Side-chain substitutions in a minibinder for a Myb/SANT-like domain protein

The target is a Myb/SANT-like domain-containing protein from the Heliantheae alliance, or possibly one domain of it: METQVDLARGPGKNKRKWNNIEDEKLVAAMLDVLNSGSNYKSDNGFKPGFYNAVEQQLAKALPEAGIKAKPHIESRIKTMKSDWSAVHDMLAWNNTSGFGWDHNNDMLDAPQPVWQAYIQVHKNASKWRGKKFPHYWDLCNRLNIISLRAVVVCDRILL

The starting design is a 65-residue minibinder: SPEDESKLLMEALKARLGRQRAALEELERNAGKYSPEEFERRRKKIKRRIEAIIQNMEEVAAANQ

Here is the predicted structure of the unmutated complex.
Amino acid sequence: METQVDLARGPGKNKRKWNNIEDEKLVAAMLDVLNSGSNYKSDNGFKPGFYNAVEQQLAKALPEAGIKAKPHIESRIKTMKSDWSAVHDMLAWNNTSGFGWDHNNDMLDAPQPVWQAYIQVHKNASKWRGKKFPHYWDLCNRLNIISLRAVVVCDRILL
Amino acid sequence: SPEDESKLLMEALKARLGRQRAALEELERNAGKYSPEEFERRRKKIKRRIEAIIQNMEEVAAANQ
Repeated sequence: METQVDLARGPGKNKRKWNNIEDEKLVAAMLDVLNSGSNYKSDNGFKPGFYNAVEQQLAKALPEAGIKAKPHIESRIKTMKSDWSAVHDMLAWNNTSGFGWDHNNDMLDAPQPVWQAYIQVHKNASKWRGKKFPHYWDLCNRLNIISLRAVVVCDRILL
Repeated sequence: SPEDESKLLMEALKARLGRQRAALEELERNAGKYSPEEFERRRKKIKRRIEAIIQNMEEVAAANQ
């Protein structure tokens, strides 16, 4: 009874759940691949072979997890990039005022009026109120082509 | 100007590198506060950050040639 294809729901149908340990190991594997000097980055994403290289690195830390480059790693990295962009845009909003970072909880921090003003225009941002994203800064390092503006925003949250 | 932005970017990366090197030294001074496994996890994380920053600096320098 596998013949029904829900094209409207296709991308989320087979999504693997990732726990915090797996996410931490994934970020480490991504950095190891990107730091190797191999040119896997492109203007709009990653070049062919990147996800397979990440799978090989991740298997060293999680050999029994059954995590595959496609669909698991590709899907999770796309989610992490989307989440990073949302958090980054909030930190960049009004340049340096408004959103900050709660280092104890690894999440966005702001007074209630700041949250209300941002969410009024960006309703999907409400999900970040009280939600951890511990990988924000590590993803700043290699996720995108490096720029001064991005470094300034990202480094606001360093201790 | 493009030259000013590139210089400021390199300065920011050098500052970022310095902070991570200091964090590594601090972790090593406080090694006794962690189990061996947790200490190595934290140490590897900082070392990955340092390697990423150095790679970024090399890419910025190459772009200025």

Two binder helices cover the site. The first lies along the target's nonpolar I146, L148 and V151 and reaches W137 and D155. The second crosses a more polar surface that includes the target's E24, D32, N35, D138, N141 and R142. All structures and effects described here come from computation, and none has been measured. Each candidate is compared with the working design, the best one up to that point.

The first candidate, L9V, is predicted to bind much more weakly than the starting design. The binder's L9, in the first helix, nestles among the target's I146, S147, L148 and V151, whereas the valine variant has no reliable docked structure. Valine is shorter and less suited to a helix, so it may fill this patch poorly.

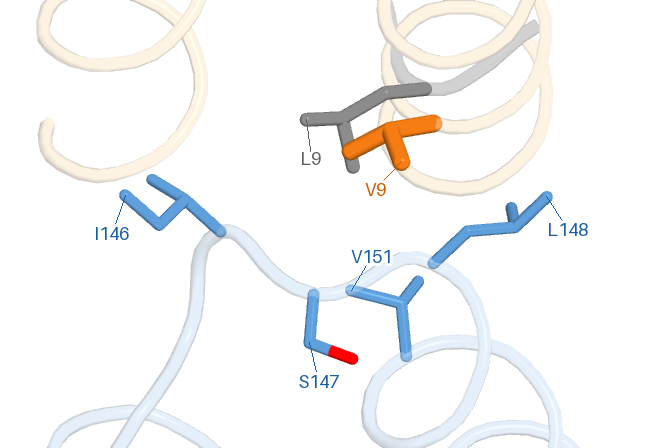
L9V beside target I146, S147, L148 and V151, with the old side chain gray, the new one orange and target residues blue. The close-ups each come from a single predicted structure, whose polar contacts are dashed; a bond that most other predictions lack is treated as absent in the text.

Together, L8E, E11S and N56D are expected to reduce affinity sharply. The binder's L8 rests against target L148, E11 has no lasting contact, and N56, in the second helix, hydrogen bonds to target R142 and the N141 backbone. The candidate cannot be placed with confidence. New negative charge at either contact could be responsible, but the effects cannot be separated.

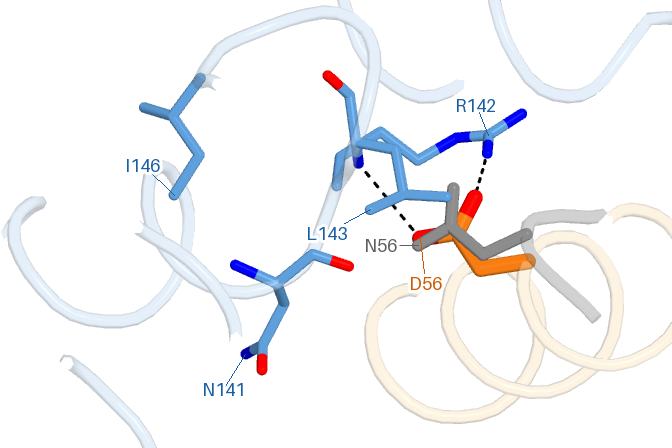
N56D with target N141, R142, L143 and I146.

A52G is predicted to bind more tightly. Alanine at this second-helix position presses against the target's N141 and R142, while glycine only grazes them and N35. The binder's R49 also gains a backbone hydrogen bond with target N141. Glycine usually costs helix stability, but removing the methyl group may let the helix settle more comfortably against the target. A52G enters the working design.

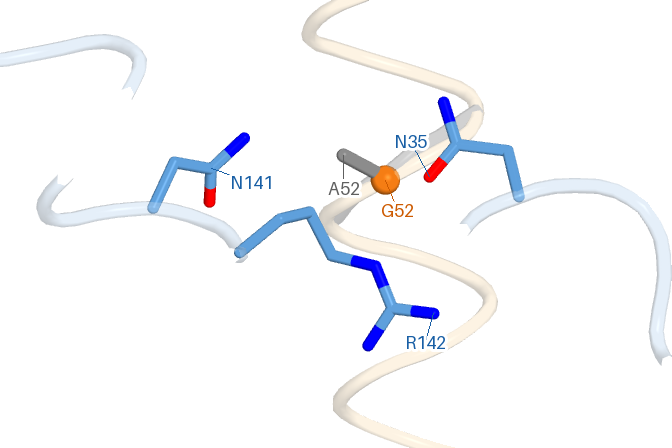
A52G with target N35, N141 and R142.

The combination of K45E, E51K and G52Q is expected to reduce affinity greatly, and it yields no dependable model of the complex. K45E puts an acid where the binder's lysine paired with target D138, E51K reverses a charge near target D32 and N35, and G52Q adds bulk where trimming has just helped. Repulsion at 45 and crowding at 52 are both plausible, though neither is isolated.

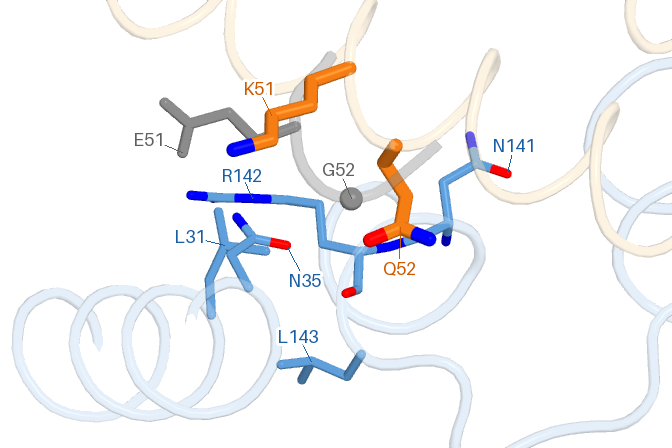
G52Q and E51K with target L31, N35, N141, R142 and L143.

With L9P, the binder is predicted to bind far more weakly. The leucine touches target I146 and L148 in the working design, and no convincing docking emerges without it. Proline offers less nonpolar reach and lacks the backbone NH that a helix needs, so it probably disturbs both the contact and the first helix.

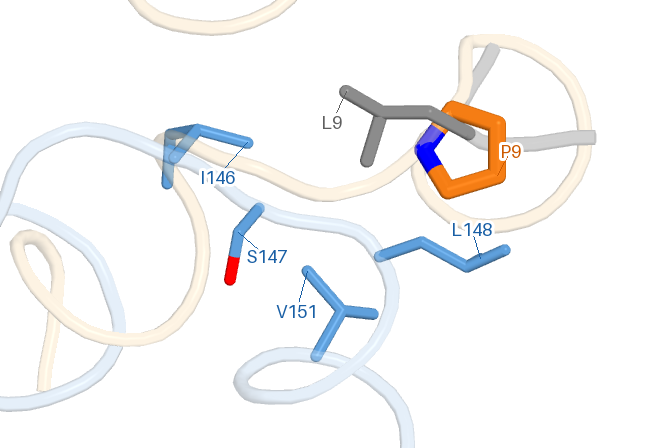
L9P, laid onto the earlier design's pose, with target I146, S147, L148 and V151.

N56D alone is expected to reduce affinity substantially. The binder's asparagine hydrogen bonds to target N141, including its backbone, and to R142. Aspartate instead forms a salt bridge with R142 and touches I146. Some contacts appear elsewhere, but the binder's R16 and R49 lose their hydrogen bonds to N141. Asparagine can donate a hydrogen bond to a backbone carbonyl and aspartate cannot, which may matter more than the new charge pair.

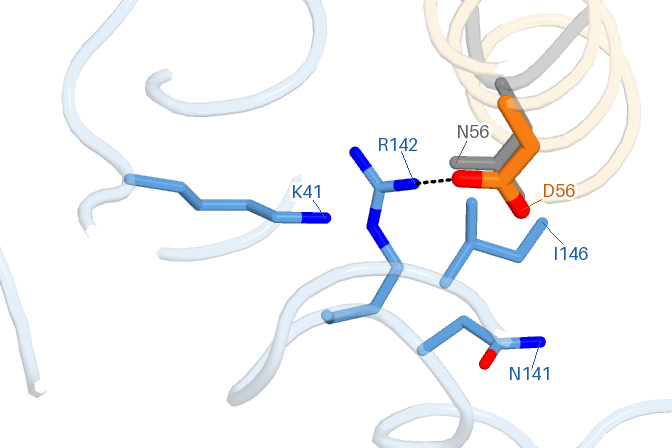
N56D with target K41, N141, R142 and I146.

A candidate carrying E5L, L13E and R41Y is predicted to bind much more weakly. Leucine at binder position 5 makes fuller contact with target L148, while glutamate at 13 brings a charge to the edge of the nonpolar patch, near target I145 and V151. Tyrosine at binder position 41 touches and hydrogen bonds to target E24, replacing the arginine's salt bridge. Either change in charge at 13 or 41 could outweigh the added packing, but their shares are unknown.

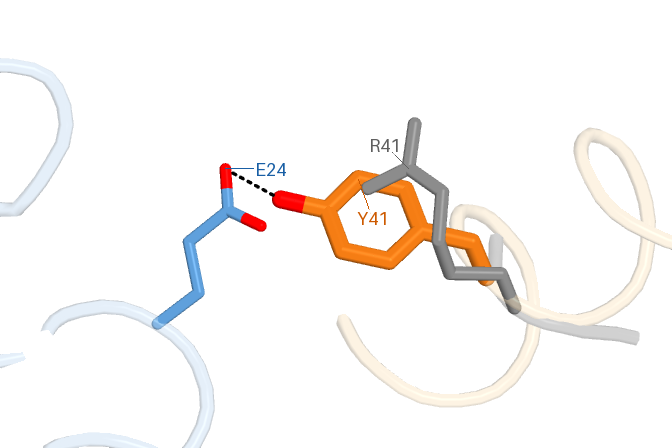
R41Y with target E24.

R16M is expected to cause a large drop in affinity. From the first helix, the binder's R16 lies against target W137 and V151, hydrogen bonds to N141 and forms a salt bridge with D155. Methionine touches W137 and D155 but makes neither polar interaction, and the binder's K45 loses its pairing with target D138. A nonpolar side chain seems a poor neighbor for the D155 carboxylate.

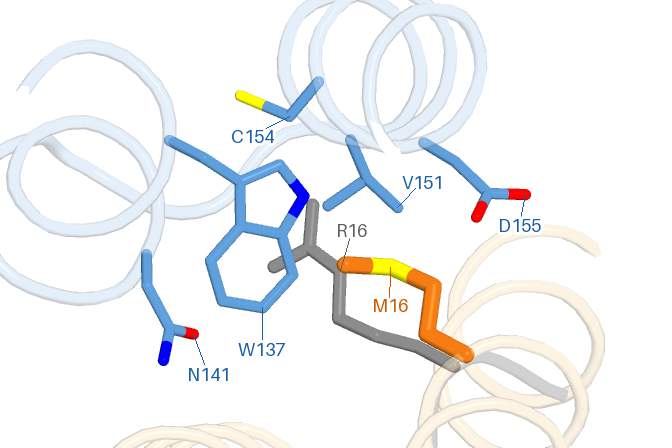
R16M with target W137, N141, V151, C154 and D155.

The I53L candidate is predicted to bind more weakly. The binder's I53, in the second helix, just brushes target W137 and N141, and leucine keeps no consistent contact. So small a difference explains little, although the altered branching might affect how the binder's helices fit together.

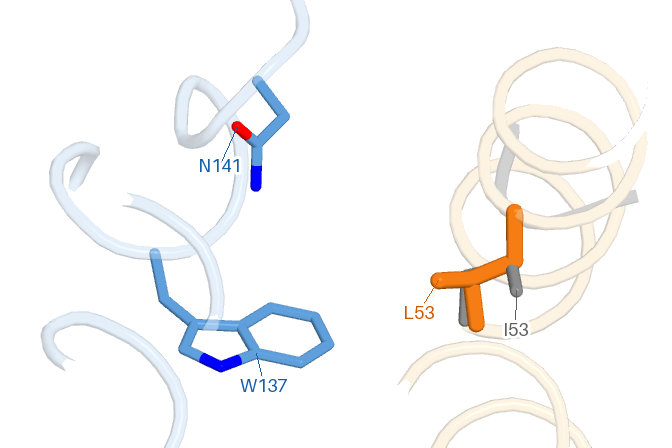
I53L with target W137 and N141.

Shortening a first-helix acid with E5D is expected to reduce affinity markedly. Glutamate lightly touches target L148, whereas aspartate falls out of contact, and the binder's L9 loses L148 as well. Aspartate is the poorer helix former, so this end of the helix may shift away from the patch.

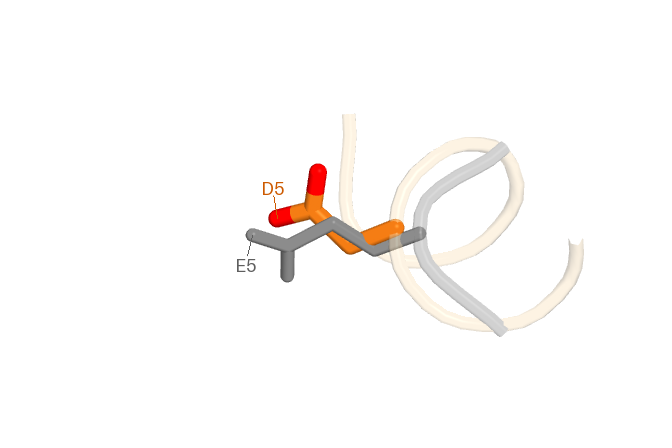
E5D, with no target residue close enough to be drawn.

R48S is predicted to bind far more weakly. The binder's R48 stretches from the second helix across target A28, L31 and D32, forms a salt bridge with D32 and shares a backbone hydrogen bond with N35. The serine variant has no well-defined position on the target, probably because it supplies neither the long aliphatic stem nor the charge.

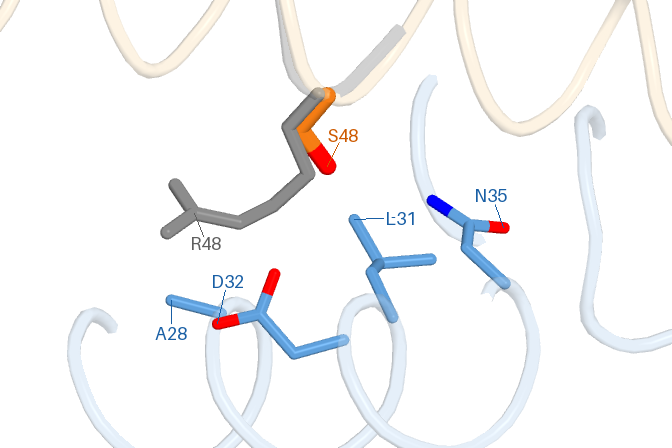
R48S, laid onto the earlier design's pose, with target A28, L31, D32 and N35.

Combining L9I, Q20Y and N56Y is expected to reduce affinity severely. The substitutions reshape the binder's contact with target I146 and L148, enlarge a residue that has no stable contact, and replace the amide bonded to target N141 and R142 with a bulky ring. No trustworthy complex results. Positions 9 and 56 have both been sensitive, but the loss cannot be assigned to either.

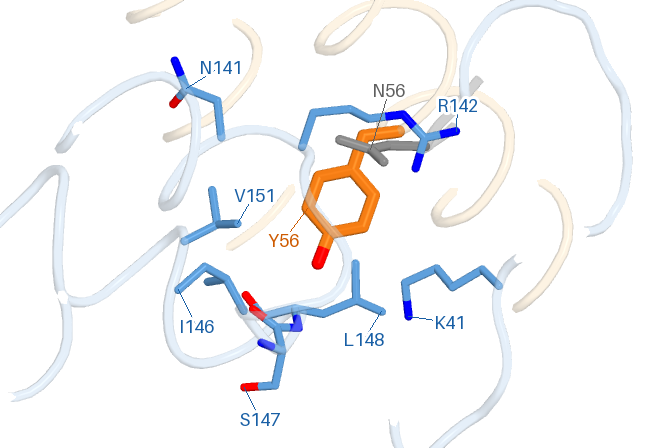
N56Y with target K41, N141, R142, I146, S147, L148 and V151.

R48N is also predicted to bind much more weakly. Asparagine keeps the backbone hydrogen bond with target N35 but gives up the arginine's packing against A28, L31 and D32 and its salt bridge. The binder's R41 loses its pairing with target E24 too. As with serine, a short neutral side chain appears unable to hold this part of the interface.

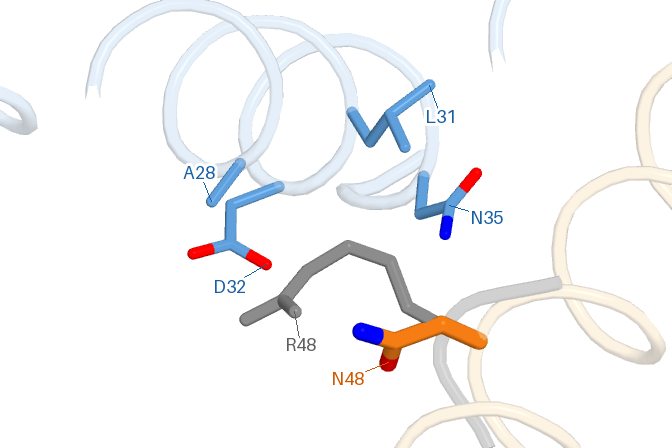
R48N with target A28, L31, D32 and N35.

The charge reversal E59R is expected to reduce affinity steeply. Late in the second helix, the binder's E59 forms salt bridges with the target's K41 and R142. The arginine variant cannot be docked reliably, which fits the likely repulsion between a new positive charge and those basic residues.

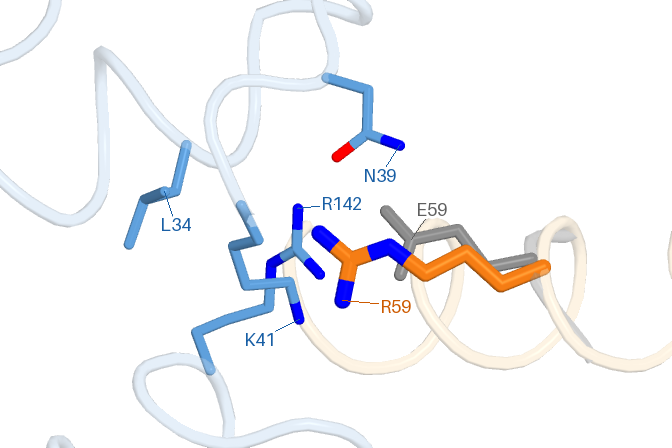
E59R, laid onto the earlier design's pose, with target L34, N39, K41 and R142.

D4E, A12I and R16Q together are predicted to make the binder bind more tightly. Position 4 stays clear of the target. Alanine at 12 only skims target L148 and V151, whereas isoleucine sits against V151 and D155. Glutamine at 16 gives up the arginine's contacts with target W137, V151 and N141, but hydrogen bonds to D155 and touches L158. The binder's Q20 gains a hydrogen bond to the target's L159 backbone and I53 meets W137, while K45 loses its salt bridge and R49 its backbone hydrogen bond. Fuller packing with a polar partner still facing D155 may explain the gain, though no substitution can be credited alone. All three join A52G in the working design.

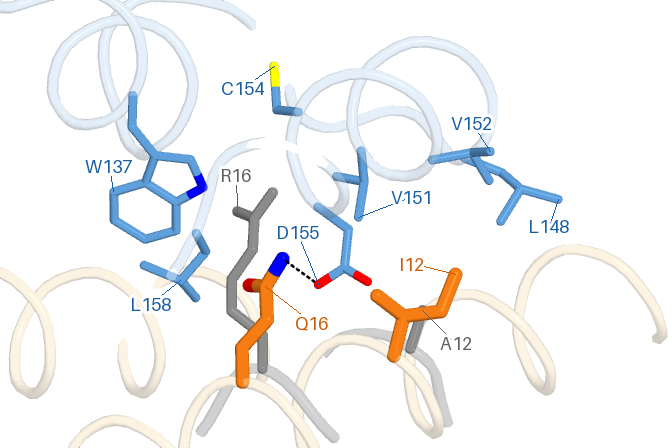
R16Q and A12I with target W137, L148, V151, V152, C154, D155 and L158.

In this new background, N56D is expected to reduce affinity. Aspartate keeps a hydrogen bond to target N141 and contact with I146, and it forms a salt bridge with R142, but the asparagine's bond to the N141 backbone is gone. Despite some gains elsewhere, the binder's Q55 and E59 lose their interactions with R142. The missing donor is again a likely cause, and the new acid may also compete with E59.

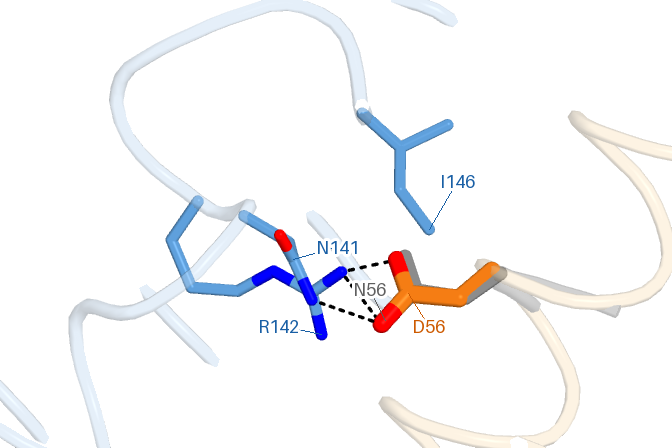
N56D with target N141, R142 and I146.

E51K on its own is predicted to leave affinity about the same. The binder's E51 touches target N35 and lies near the like-charged D32. Lysine removes that pairing and still touches N35, but forms no salt bridge. The apparent repulsion seems to cost little, and the working design keeps E51.

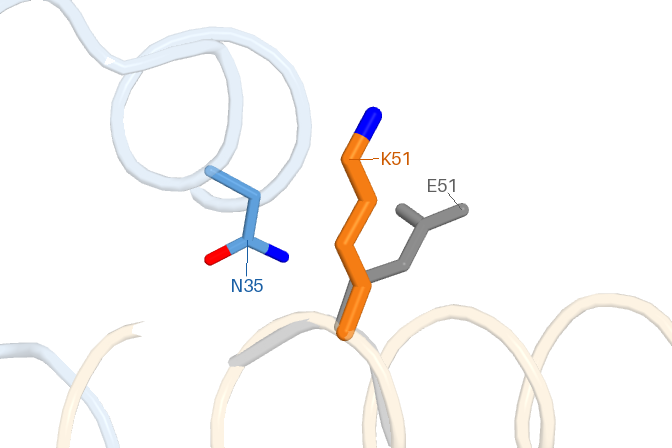
E51K with target N35.

The candidate with L13F, Q16M and V60F is predicted to bind much more weakly. At binder position 13, phenylalanine trades contact with target I146 for V151, and at 60 it loses valine's light touch on I146. Methionine at 16 lies against target W137, C154, D155 and L158 without glutamine's hydrogen bond. The binder's L9 also loses I146, and Q20 its bond to target L159. The result echoes R16M, although reduced cover of I146 could contribute as well.

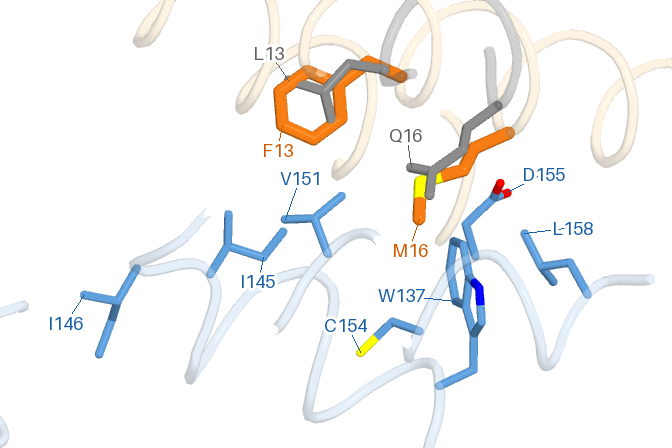
Q16M and L13F with target W137, I145, I146, V151, C154, D155 and L158.

The best design overall carries D4E, A12I, R16Q and A52G. It has a confidently modelled interface and is predicted to bind much more tightly than the starting design: SPEEESKLLMEILKAQLGRQRAALEELERNAGKYSPEEFERRRKKIKRRIEGIIQNMEEVAAANQ

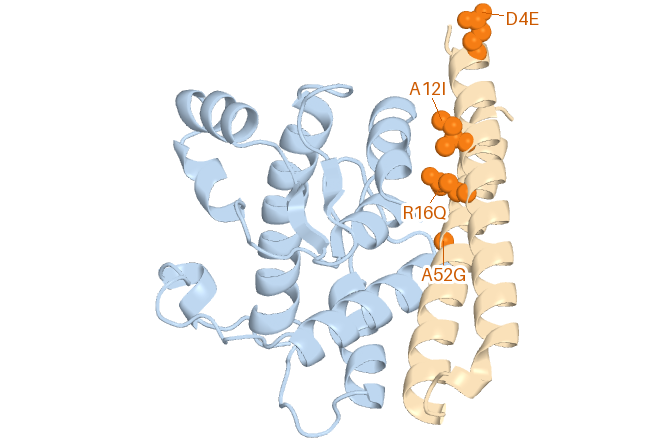
The whole final complex, with the target pale blue, the binder pale orange and side chains that differ from the start as orange spheres.

Along the first helix, the predictions favor aliphatic cover for the target's I146, L148 and V151. Leucine at binder position 9 is central, flanked by L8, I12 and L13, and glutamate is preferred to aspartate at 5. Target D155 appears to want a polar partner at position 16, supplied by glutamine in the best design, with the binder's R19 adding a salt bridge. The support for I12 and Q16 comes only from their combination with E4.

Along the second helix, the predictions favor arginine at 48 for target A28, L31 and D32, asparagine at 56 for N141 and R142, and an acid at 59 for K41 and R142. Glycine is preferred to alanine at 52, and isoleucine to leucine at 53. The binder's R41 and R49 pair with target E24 and D138, though neither is tested alone, and position 51 tolerates either charge. The models argue against valine or proline at 9, methionine at 16, short neutral residues at 48, a positive charge at 59, and aspartate at 56, even though it gains a salt bridge.